Target, N-acetylglutamate synthase: MPTYHNKIFRPVQNTGNGETSSETRFHYQQSGNILSAAYQGGRIIQGHLLGLVDESGCIDMVYHQINDRGEIMTGKCHSIPEILPNGKIRLHEKWAWTSGDMSEGYSVIEEV

Starting nanobody, numbered sequentially along the chain: ELQLVESGGGLVQAGGSLTVSCAASGFEFELPLSGWSRQAPGKERELVAAIFKGGTLAYADTVKGRFTISRDNAKNTLYLQMNSLKPEDTAMYYCAKVVVENNRAVFYWGQGTQVTVSG

The predicted pose of the binder on its target:
Amino acid sequence: MPTYHNKIFRPVQNTGNGETSSETRFHYQQSGNILSAAYQGGRIIQGHLLGLVDESGCIDMVYHQINDRGEIMTGKCHSIPEILPNGKIRLHEKWAWTSGDMSEGYSVIEEV
Amino acid sequence: ELQLVESGGGLVQAGGSLTVSCAASGFEFELPLSGWSRQAPGKERELVAAIFKGGTLAYADTVKGRFTISRDNAKNTLYLQMNSLKPEDTAMYYCAKVVVENNRAVFYWGQGTQVTVSG
Repeated sequence: MPTYHNKIFRPVQNTGNGETSSETRFHYQQSGNILSAAYQGGRIIQGHLLGLVDESGCIDMVYHQINDRGEIMTGKCHSIPEILPNGKIRLHEKWAWTSGDMSEGYSVIEEV
Repeated sequence: ELQLVESGGGLVQAGGSLTVSCAASGFEFELPLSGWSRQAPGKERELVAAIFKGGTLAYADTVKGRFTISRDNAKNTLYLQMNSLKPEDTAMYYCAKVVVENNRAVFYWGQGTQVTVSG
């Protein structure tokens, strides 16, 4: 069974140059090692990511999103899973914009 | 099983400096992630600083410019140099290292070291 399939994640922490907020939700889908998700909330009107899950559960992904100013923002992200005591997943994410100022950031998201 | 031991915490006055360290035993080869998190009373644990695979560094906005994470691979030790300390930096500081075991990323956490900033 895919590790991330049909799971929803919420942001816990992000650097200030990101666009997520407490309202943002990521709806993950997985088929084999291919991960996709749709997300929205906060400054993000609509976002989508596509990624590859390695054998350890780490994810390399690219994403694009439309923000509340009508801009298309793109980026890349590497996620590392932590399995919490309750069995839910926390993802530690290093990300970088590939549009705009090309800045880098860090985020944590958790399974709802 | 891997063990992580933090040390170097203590009481320090605002504006002061402190270095905390995390010695690892049971593994020598690294690592998608090594880092420091902190938890103040009544608050959730937050990431402070991390080193990702390839050497890329990340810092929480609240510590950027004041804290420096580094690693000594020969001693298998992770460091956090904390300068210009503020009372809001008061917290239990935990180190973490991620290893791949049985095709899974596994987080190991230390017991923590208390940093208290007065004044």

Every statement about binding came from a prediction of the interface, so structures and outcomes alike were computed rather than measured.

## Design 1

V98->I and V100->I enlarged two binder CDR3 residues that rested against target I80 and S56, respectively. The predicted effect on binding was strongly unfavorable. The variant could not be placed reliably on the target, and the starting design remained the reference. Isoleucine adds only one carbon, so space may have been tight at one or both sites.

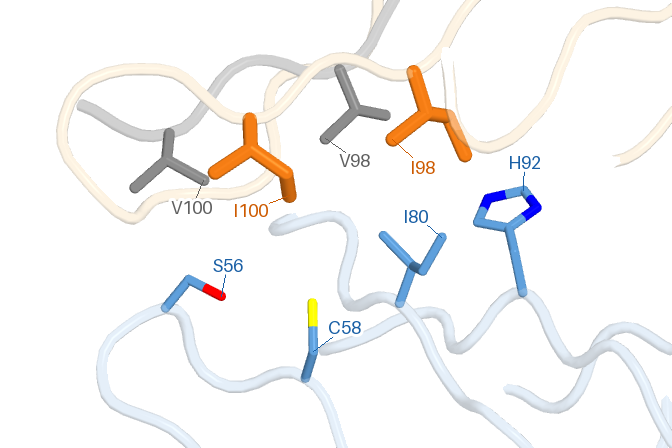
V98->I and V100->I, with old side chains in gray, new ones in orange and target S56, C58, I80 and H92 in blue. Here and below, any dashes link polar atoms that lie close in one sampled model; the description keeps to bonds found in a majority of the models.

## Design 2

F29->G removed a CDR1 ring with no consistent target contact, and F107->D replaced a CDR3 ring lying against target I80, P81, E82 and H92. Relative to the reference, the pair was predicted to bind far worse. No dependable binding mode emerged. Aspartate plausibly sacrificed packing while bringing negative charge near target E82, although glycine could also have loosened CDR1.

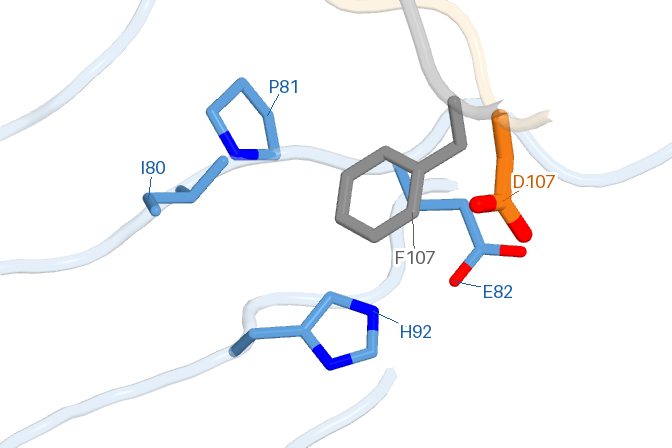
F107->D with target I80, P81, E82 and H92.

## Design 3

F107->D was next combined with F52->W in CDR2, where the phenylalanine touched target I80, E93, K94 and Y106. With these changes, engagement with the target was expected to be severely impaired. The modelled complex was too uncertain to assign contacts. The aspartate shared with design 2 was a likely cause, but neither change was tested alone.

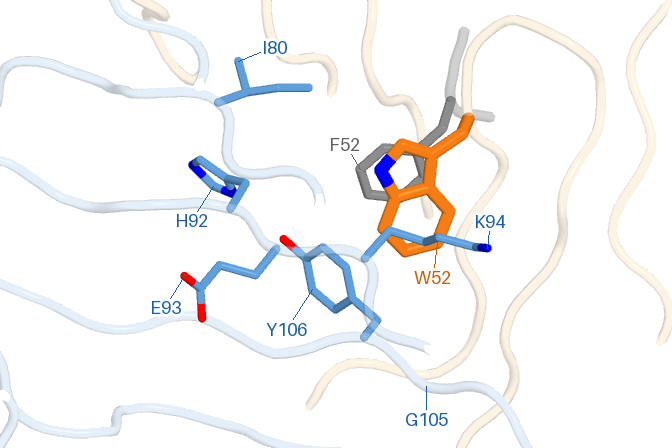
F52->W with target I80, H92, E93, K94 and Y106.

## Design 4

F52->D put an acid in place of the same CDR2 ring. A105->M lengthened a CDR3 residue that touched target P81 and shared a backbone hydrogen bond with target S56. The computed effect on binding was highly unfavorable, and the binder's position was unresolved. Loss of aromatic packing, crowding by methionine or both could have been responsible.

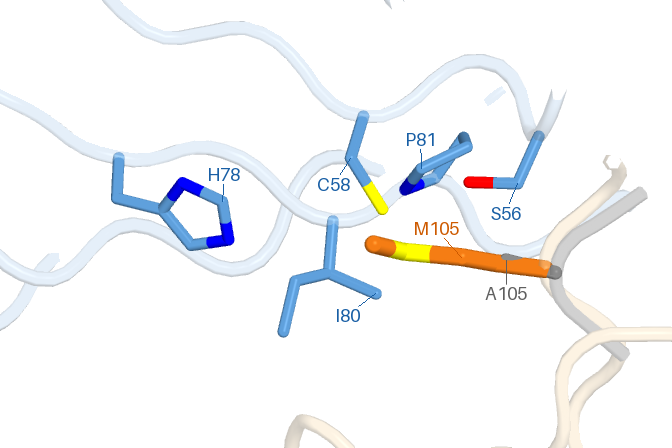
A105->M, overlaid on the reference pose, with target S56, C58, I80 and P81.

## Design 5

F52->A and F107->K replaced both binder rings that contacted target I80. Compared with the reference, this variant was predicted to bind much more weakly. It had no reliable placement. Neither a methyl group nor a flexible, charged chain offers the broad face of phenylalanine, which suggested that at least one ring was needed.

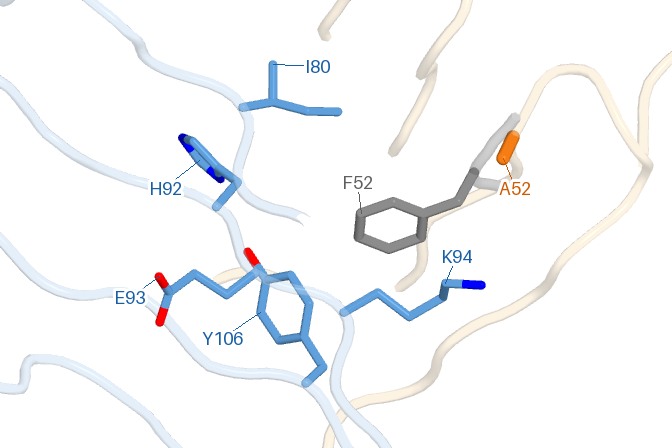
F52->A, overlaid on the reference pose, with target I80, E93, K94 and Y106.

## Design 6

F52->W and F107->W enlarged the same two rings, which together reached from target Y106 across I80 to E82. With both tryptophans, engagement was expected to be greatly enhanced, and this design became the reference.

Binder W52 kept the earlier contacts and added target H78 and H92. Binder W107 retained its packing and formed a hydrogen bond to the backbone of target P81, which phenylalanine's side chain cannot donate. In the framework, R45 gained a salt bridge with target E82 and a backbone hydrogen bond to target R90, while binder E44 approached the like charge of target E110. Binder L33 lost contact with target H92, and binder W109 lost its hydrogen bond to target E82.

The larger rings probably covered the strands around target I80 more completely. Design 3 differed only at binder position 107, so tryptophan was clearly preferred to aspartate there, but the gain over the start belonged to the pair.

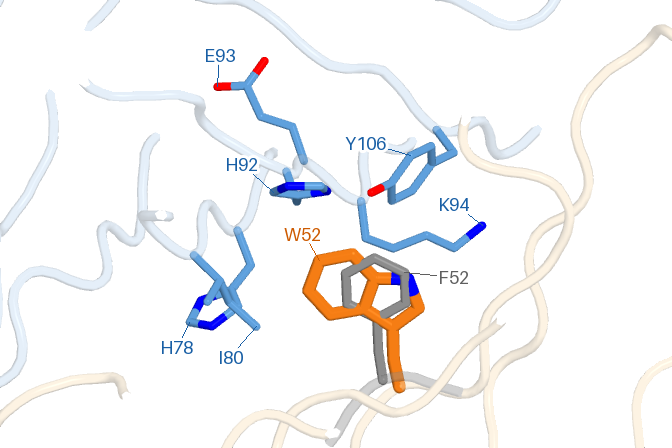
F52->W with target H78, I80, H92, E93, K94 and Y106.

## Design 7

W52->F reduced the ring spanning target H78, I80, H92, E93, K94 and Y106, and A58->D altered a CDR2 contact with target Y106. The predicted effect on binding was unfavorable, and neither change was kept. Binder D58 formed a salt bridge with target K94 and touched G105 and Y106, whereas binder F52 reached only target K94 and Y106. The new charge pair apparently did not compensate for the reduced packing.

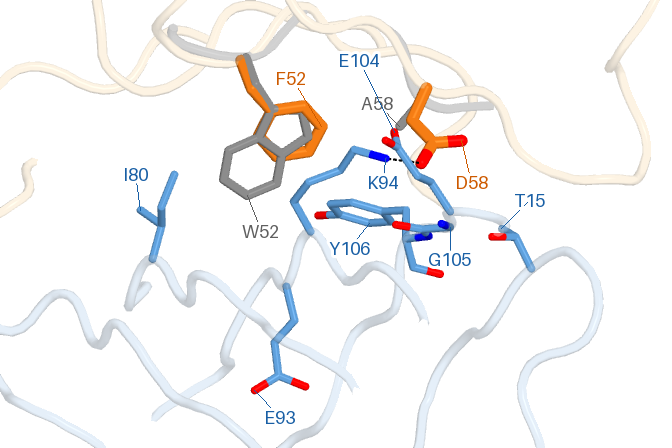
W52->F and A58->D with target I80, E93, K94, G105 and Y106.

## Design 8

L57->A shortened a CDR2 residue without a persistent target contact, and N103->F replaced a CDR3 residue resting on target E55. Relative to the reference, predicted binding was far worse. No trustworthy complex was obtained. A nonpolar ring may have suited the acidic target loop poorly, or the leucine may have supported the shape of CDR2.

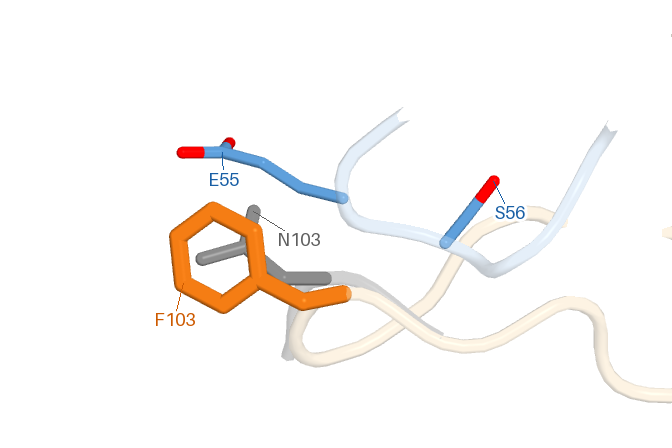
N103->F with target E55 and S56.

## Design 9

E28->T removed a CDR1 charge that had no regular partner on the target, and T56->S trimmed a CDR2 residue lying against target K94. With these changes, engagement was expected to be enhanced, and the design became the reference. Binder T28 likewise made no lasting contact, and binder S56 only grazed target K94. The contacts did not explain the gain.

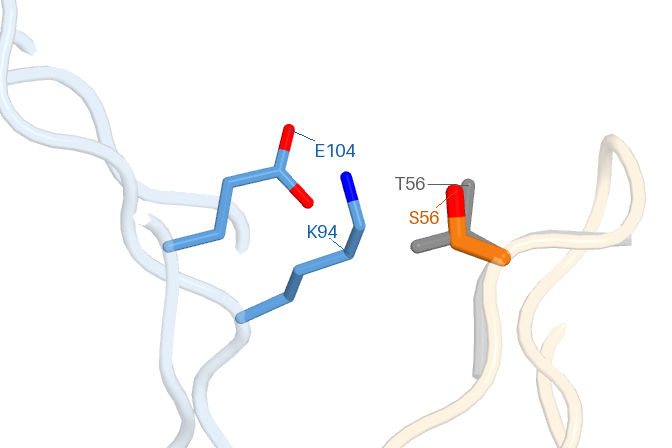
Binder T56->S with target K94 and E104.

## Design 10

P32->L replaced a CDR1 proline that now only brushed target I80, and binder S56->T restored threonine at a marginal contact with target K94. The computed effect on binding was favorable, and both changes were carried into the reference.

Binder L32 settled against target I80, and binder T56 again rested on target K94. In CDR3, V98, V100 and N103 lost their packing against target I80, S56 and E55, respectively. Leucine plausibly helped by extending the nonpolar cover over target I80, although its contribution was not separated from that of threonine.

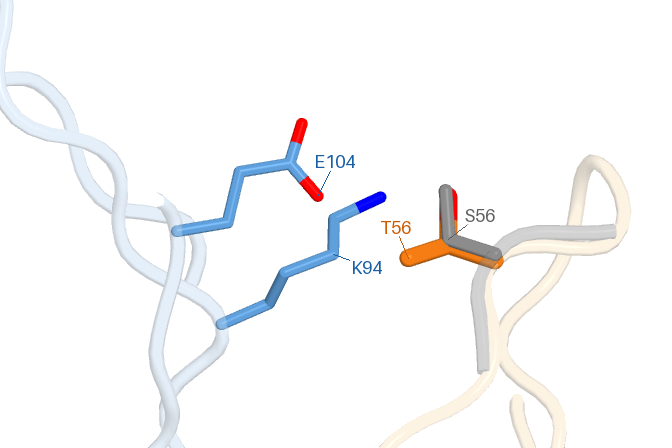
Binder S56->T with target K94 and E104.

## Design 11

W52->Y changed the ring that now contacted target H78, I80, H92, E93 and K94, and A105->L enlarged the alanine beside target S56 and P81. Against the reference, the variant was predicted to bind far worse.

Binder Y52 touched target I80, K94 and Y106 but neither histidine. Binder L105 lay against target S56, I80 and P81 without the former backbone hydrogen bond. Reduced ring coverage and a shifted CDR3 backbone may have outweighed a new backbone hydrogen bond between binder L57 and target K94.

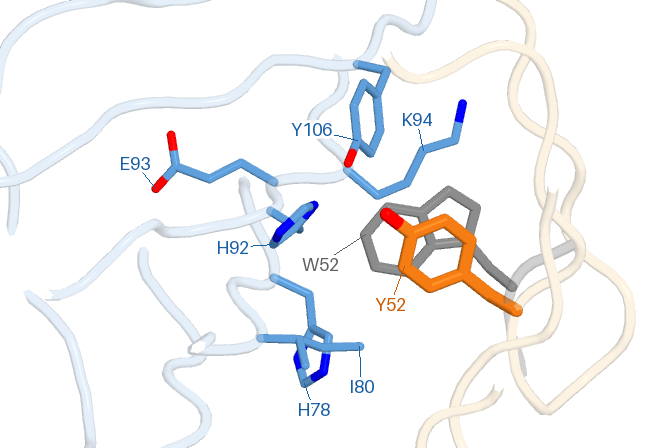
W52->Y with target H78, I80, H92, K94 and Y106.

## Design 12

L32->E and L33->I changed adjacent CDR1 leucines, the first firmly and the second lightly in contact with target I80. With this pair, engagement was expected to be greatly impaired. Both new side chains nevertheless lay against target I80, and binder N103 regained contact with target E55. The cost of holding a carboxylate against a nonpolar side chain was a plausible cause, though the isoleucine could also have contributed.

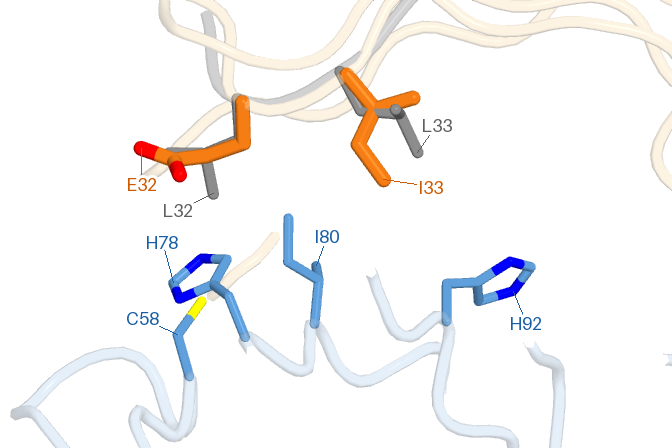
L32->E and L33->I with target C58, H78, I80 and H92.

## Design 13

N103->Q lengthened a CDR3 residue that skimmed target E55 and S56. A105->N replaced the alanine that touched target P81 and paired with the backbone of target S56. The predicted effect on binding was unfavorable. Binder Q103 remained peripheral. Binder N105 touched target S56 and hydrogen-bonded to its backbone, but the backbone-to-backbone pairing and the P81 contact were gone, which probably accounted for the decline.

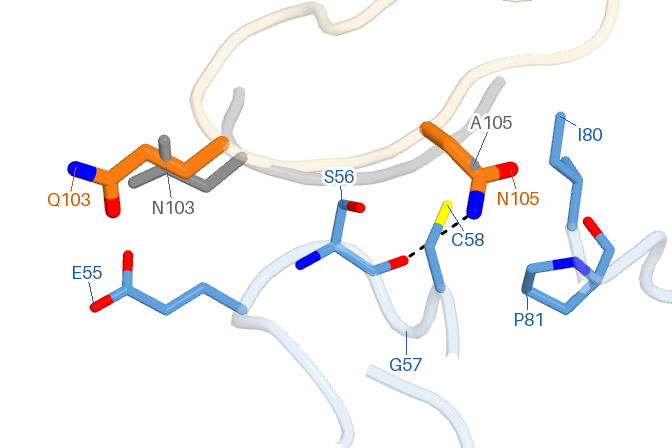
A105->N and N103->Q with target E55, S56, I80 and P81.

## Design 14

T56->Q lengthened the CDR2 residue resting on target K94, and V98->W introduced a large ring where valine only just reached target I80. Relative to the reference, the pair was predicted to bind much worse. The binder's orientation was uncertain. Together with design 1, this suggested limited room at binder position 98, although both designs carried a second change.

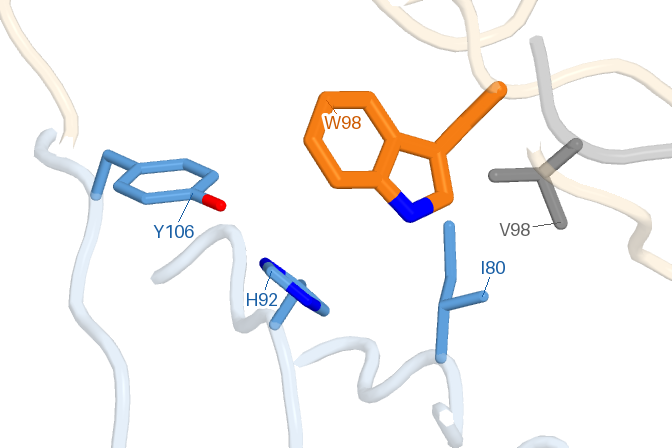
V98->W with target I80, H92 and Y106.

## Design 15

L33->F enlarged a CDR1 residue at the edge of target I80. W107->N removed the ring that covered target I80, P81, E82 and H92 and hydrogen-bonded to the P81 backbone. With these changes, engagement was expected to be severely impaired, and no contacts could be assigned with confidence. Asparagine can donate a hydrogen bond but offers little nonpolar surface, so lost packing was a likely cause, as with aspartate and lysine here.

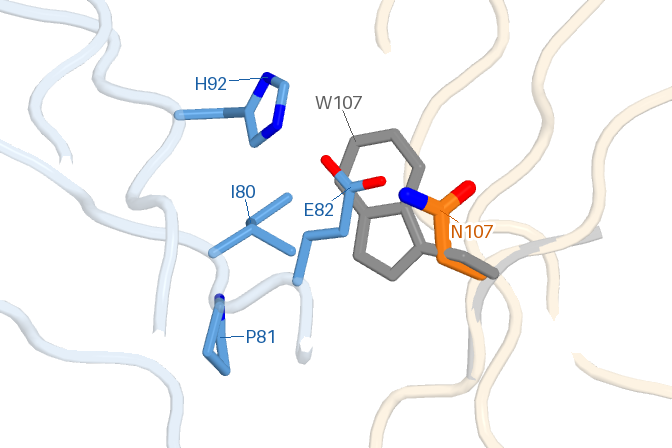
W107->N, overlaid on the reference pose, with target I80, P81, E82 and H92.

## Design 16

L32->W and W52->E replaced two binder residues resting on target I80, the latter also touching H78, H92, E93 and K94. The computed effect on binding was strongly unfavorable.

Binder W32 lay against target S56 and C58 instead, and binder E52 kept only target K94, forming a salt bridge. Binder N103 gained a backbone hydrogen bond with target S56. However, binder E44 lost a salt bridge to target R90, and binder T56 and A58 lost their packing against target K94 and Y106. Uncovering target I80 probably cost more than the new polar contacts returned.

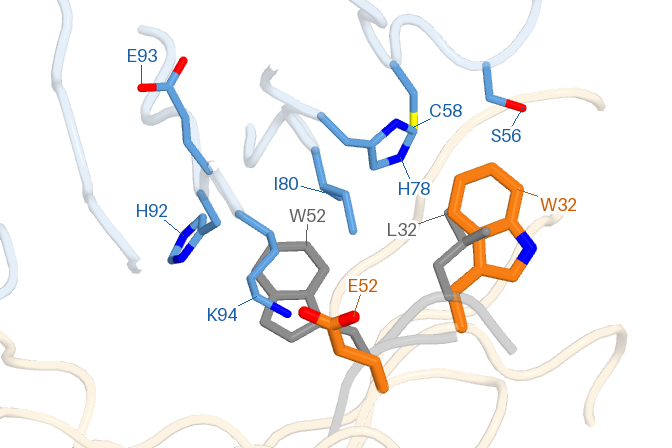
W52->E and L32->W with target S56, C58, I80, H92 and K94.

## Design 17

A58->Y enlarged the CDR2 alanine against target Y106, and R104->H altered a CDR3 residue in faint contact with target S56. Relative to the reference, predicted binding was far worse. Binder Y58 touched target G105 and Y106, while binder H104 stayed marginal. These small differences in contact did not explain so large a loss.

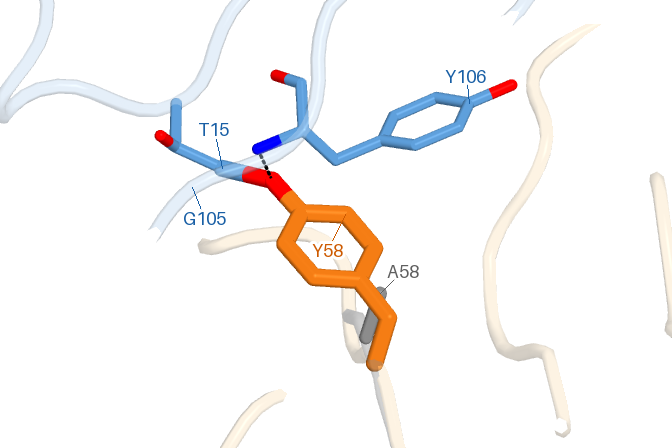
A58->Y with target T15, G105 and Y106.

## Final design and target preferences

Design 10 ranked highest, with predicted binding far better than that of the start and a confidently modelled interface. It carried E28->T, P32->L, F52->W and F107->W.

Final sequence: ELQLVESGGGLVQAGGSLTVSCAASGFTFELLLSGWSRQAPGKERELVAAIWKGGTLAYADTVKGRFTISRDNAKNTLYLQMNSLKPEDTAMYYCAKVVVENNRAVWYWGQGTQVTVSG

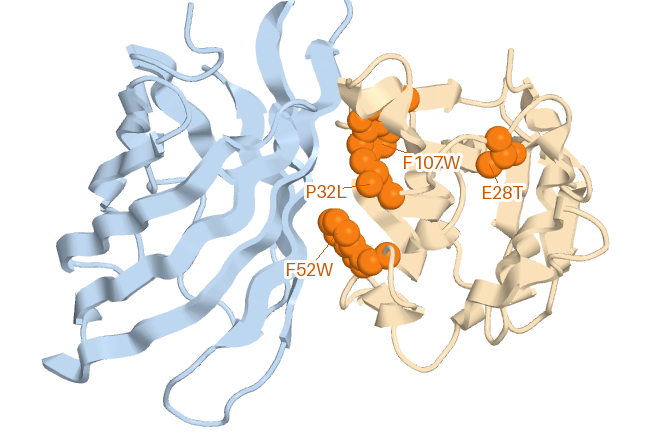
The final complex, with the target in pale blue, the binder in pale orange and side chains differing from the start as orange spheres.

The predictions favored broad nonpolar coverage of target I80 and its neighbors. Binder W52 extended this toward target H78, H92 and K94, binder W107 combined packing with a hydrogen bond to the target P81 backbone, and binder L32 added an aliphatic contact. Small binder residues suited the margins: A105 paired with the backbone of target S56, A58 met target Y106, and T56 met target K94. The framework, which was never varied, supplied salt bridges from E44 to target R10 and R90 and from R45 to target E82, plus hydrogen bonds from L47 and D61 to target Q13 and G16.

The predictions disfavored designs with charge at binder positions 32, 52 or 107, anything smaller than tryptophan at 52 or 107, or added bulk at 58, 98 or 105. Because changes came in pairs, these preferences were mostly inferred from recurring patterns. Keeping target I80 covered was favored over trading that packing for a salt bridge to target K94.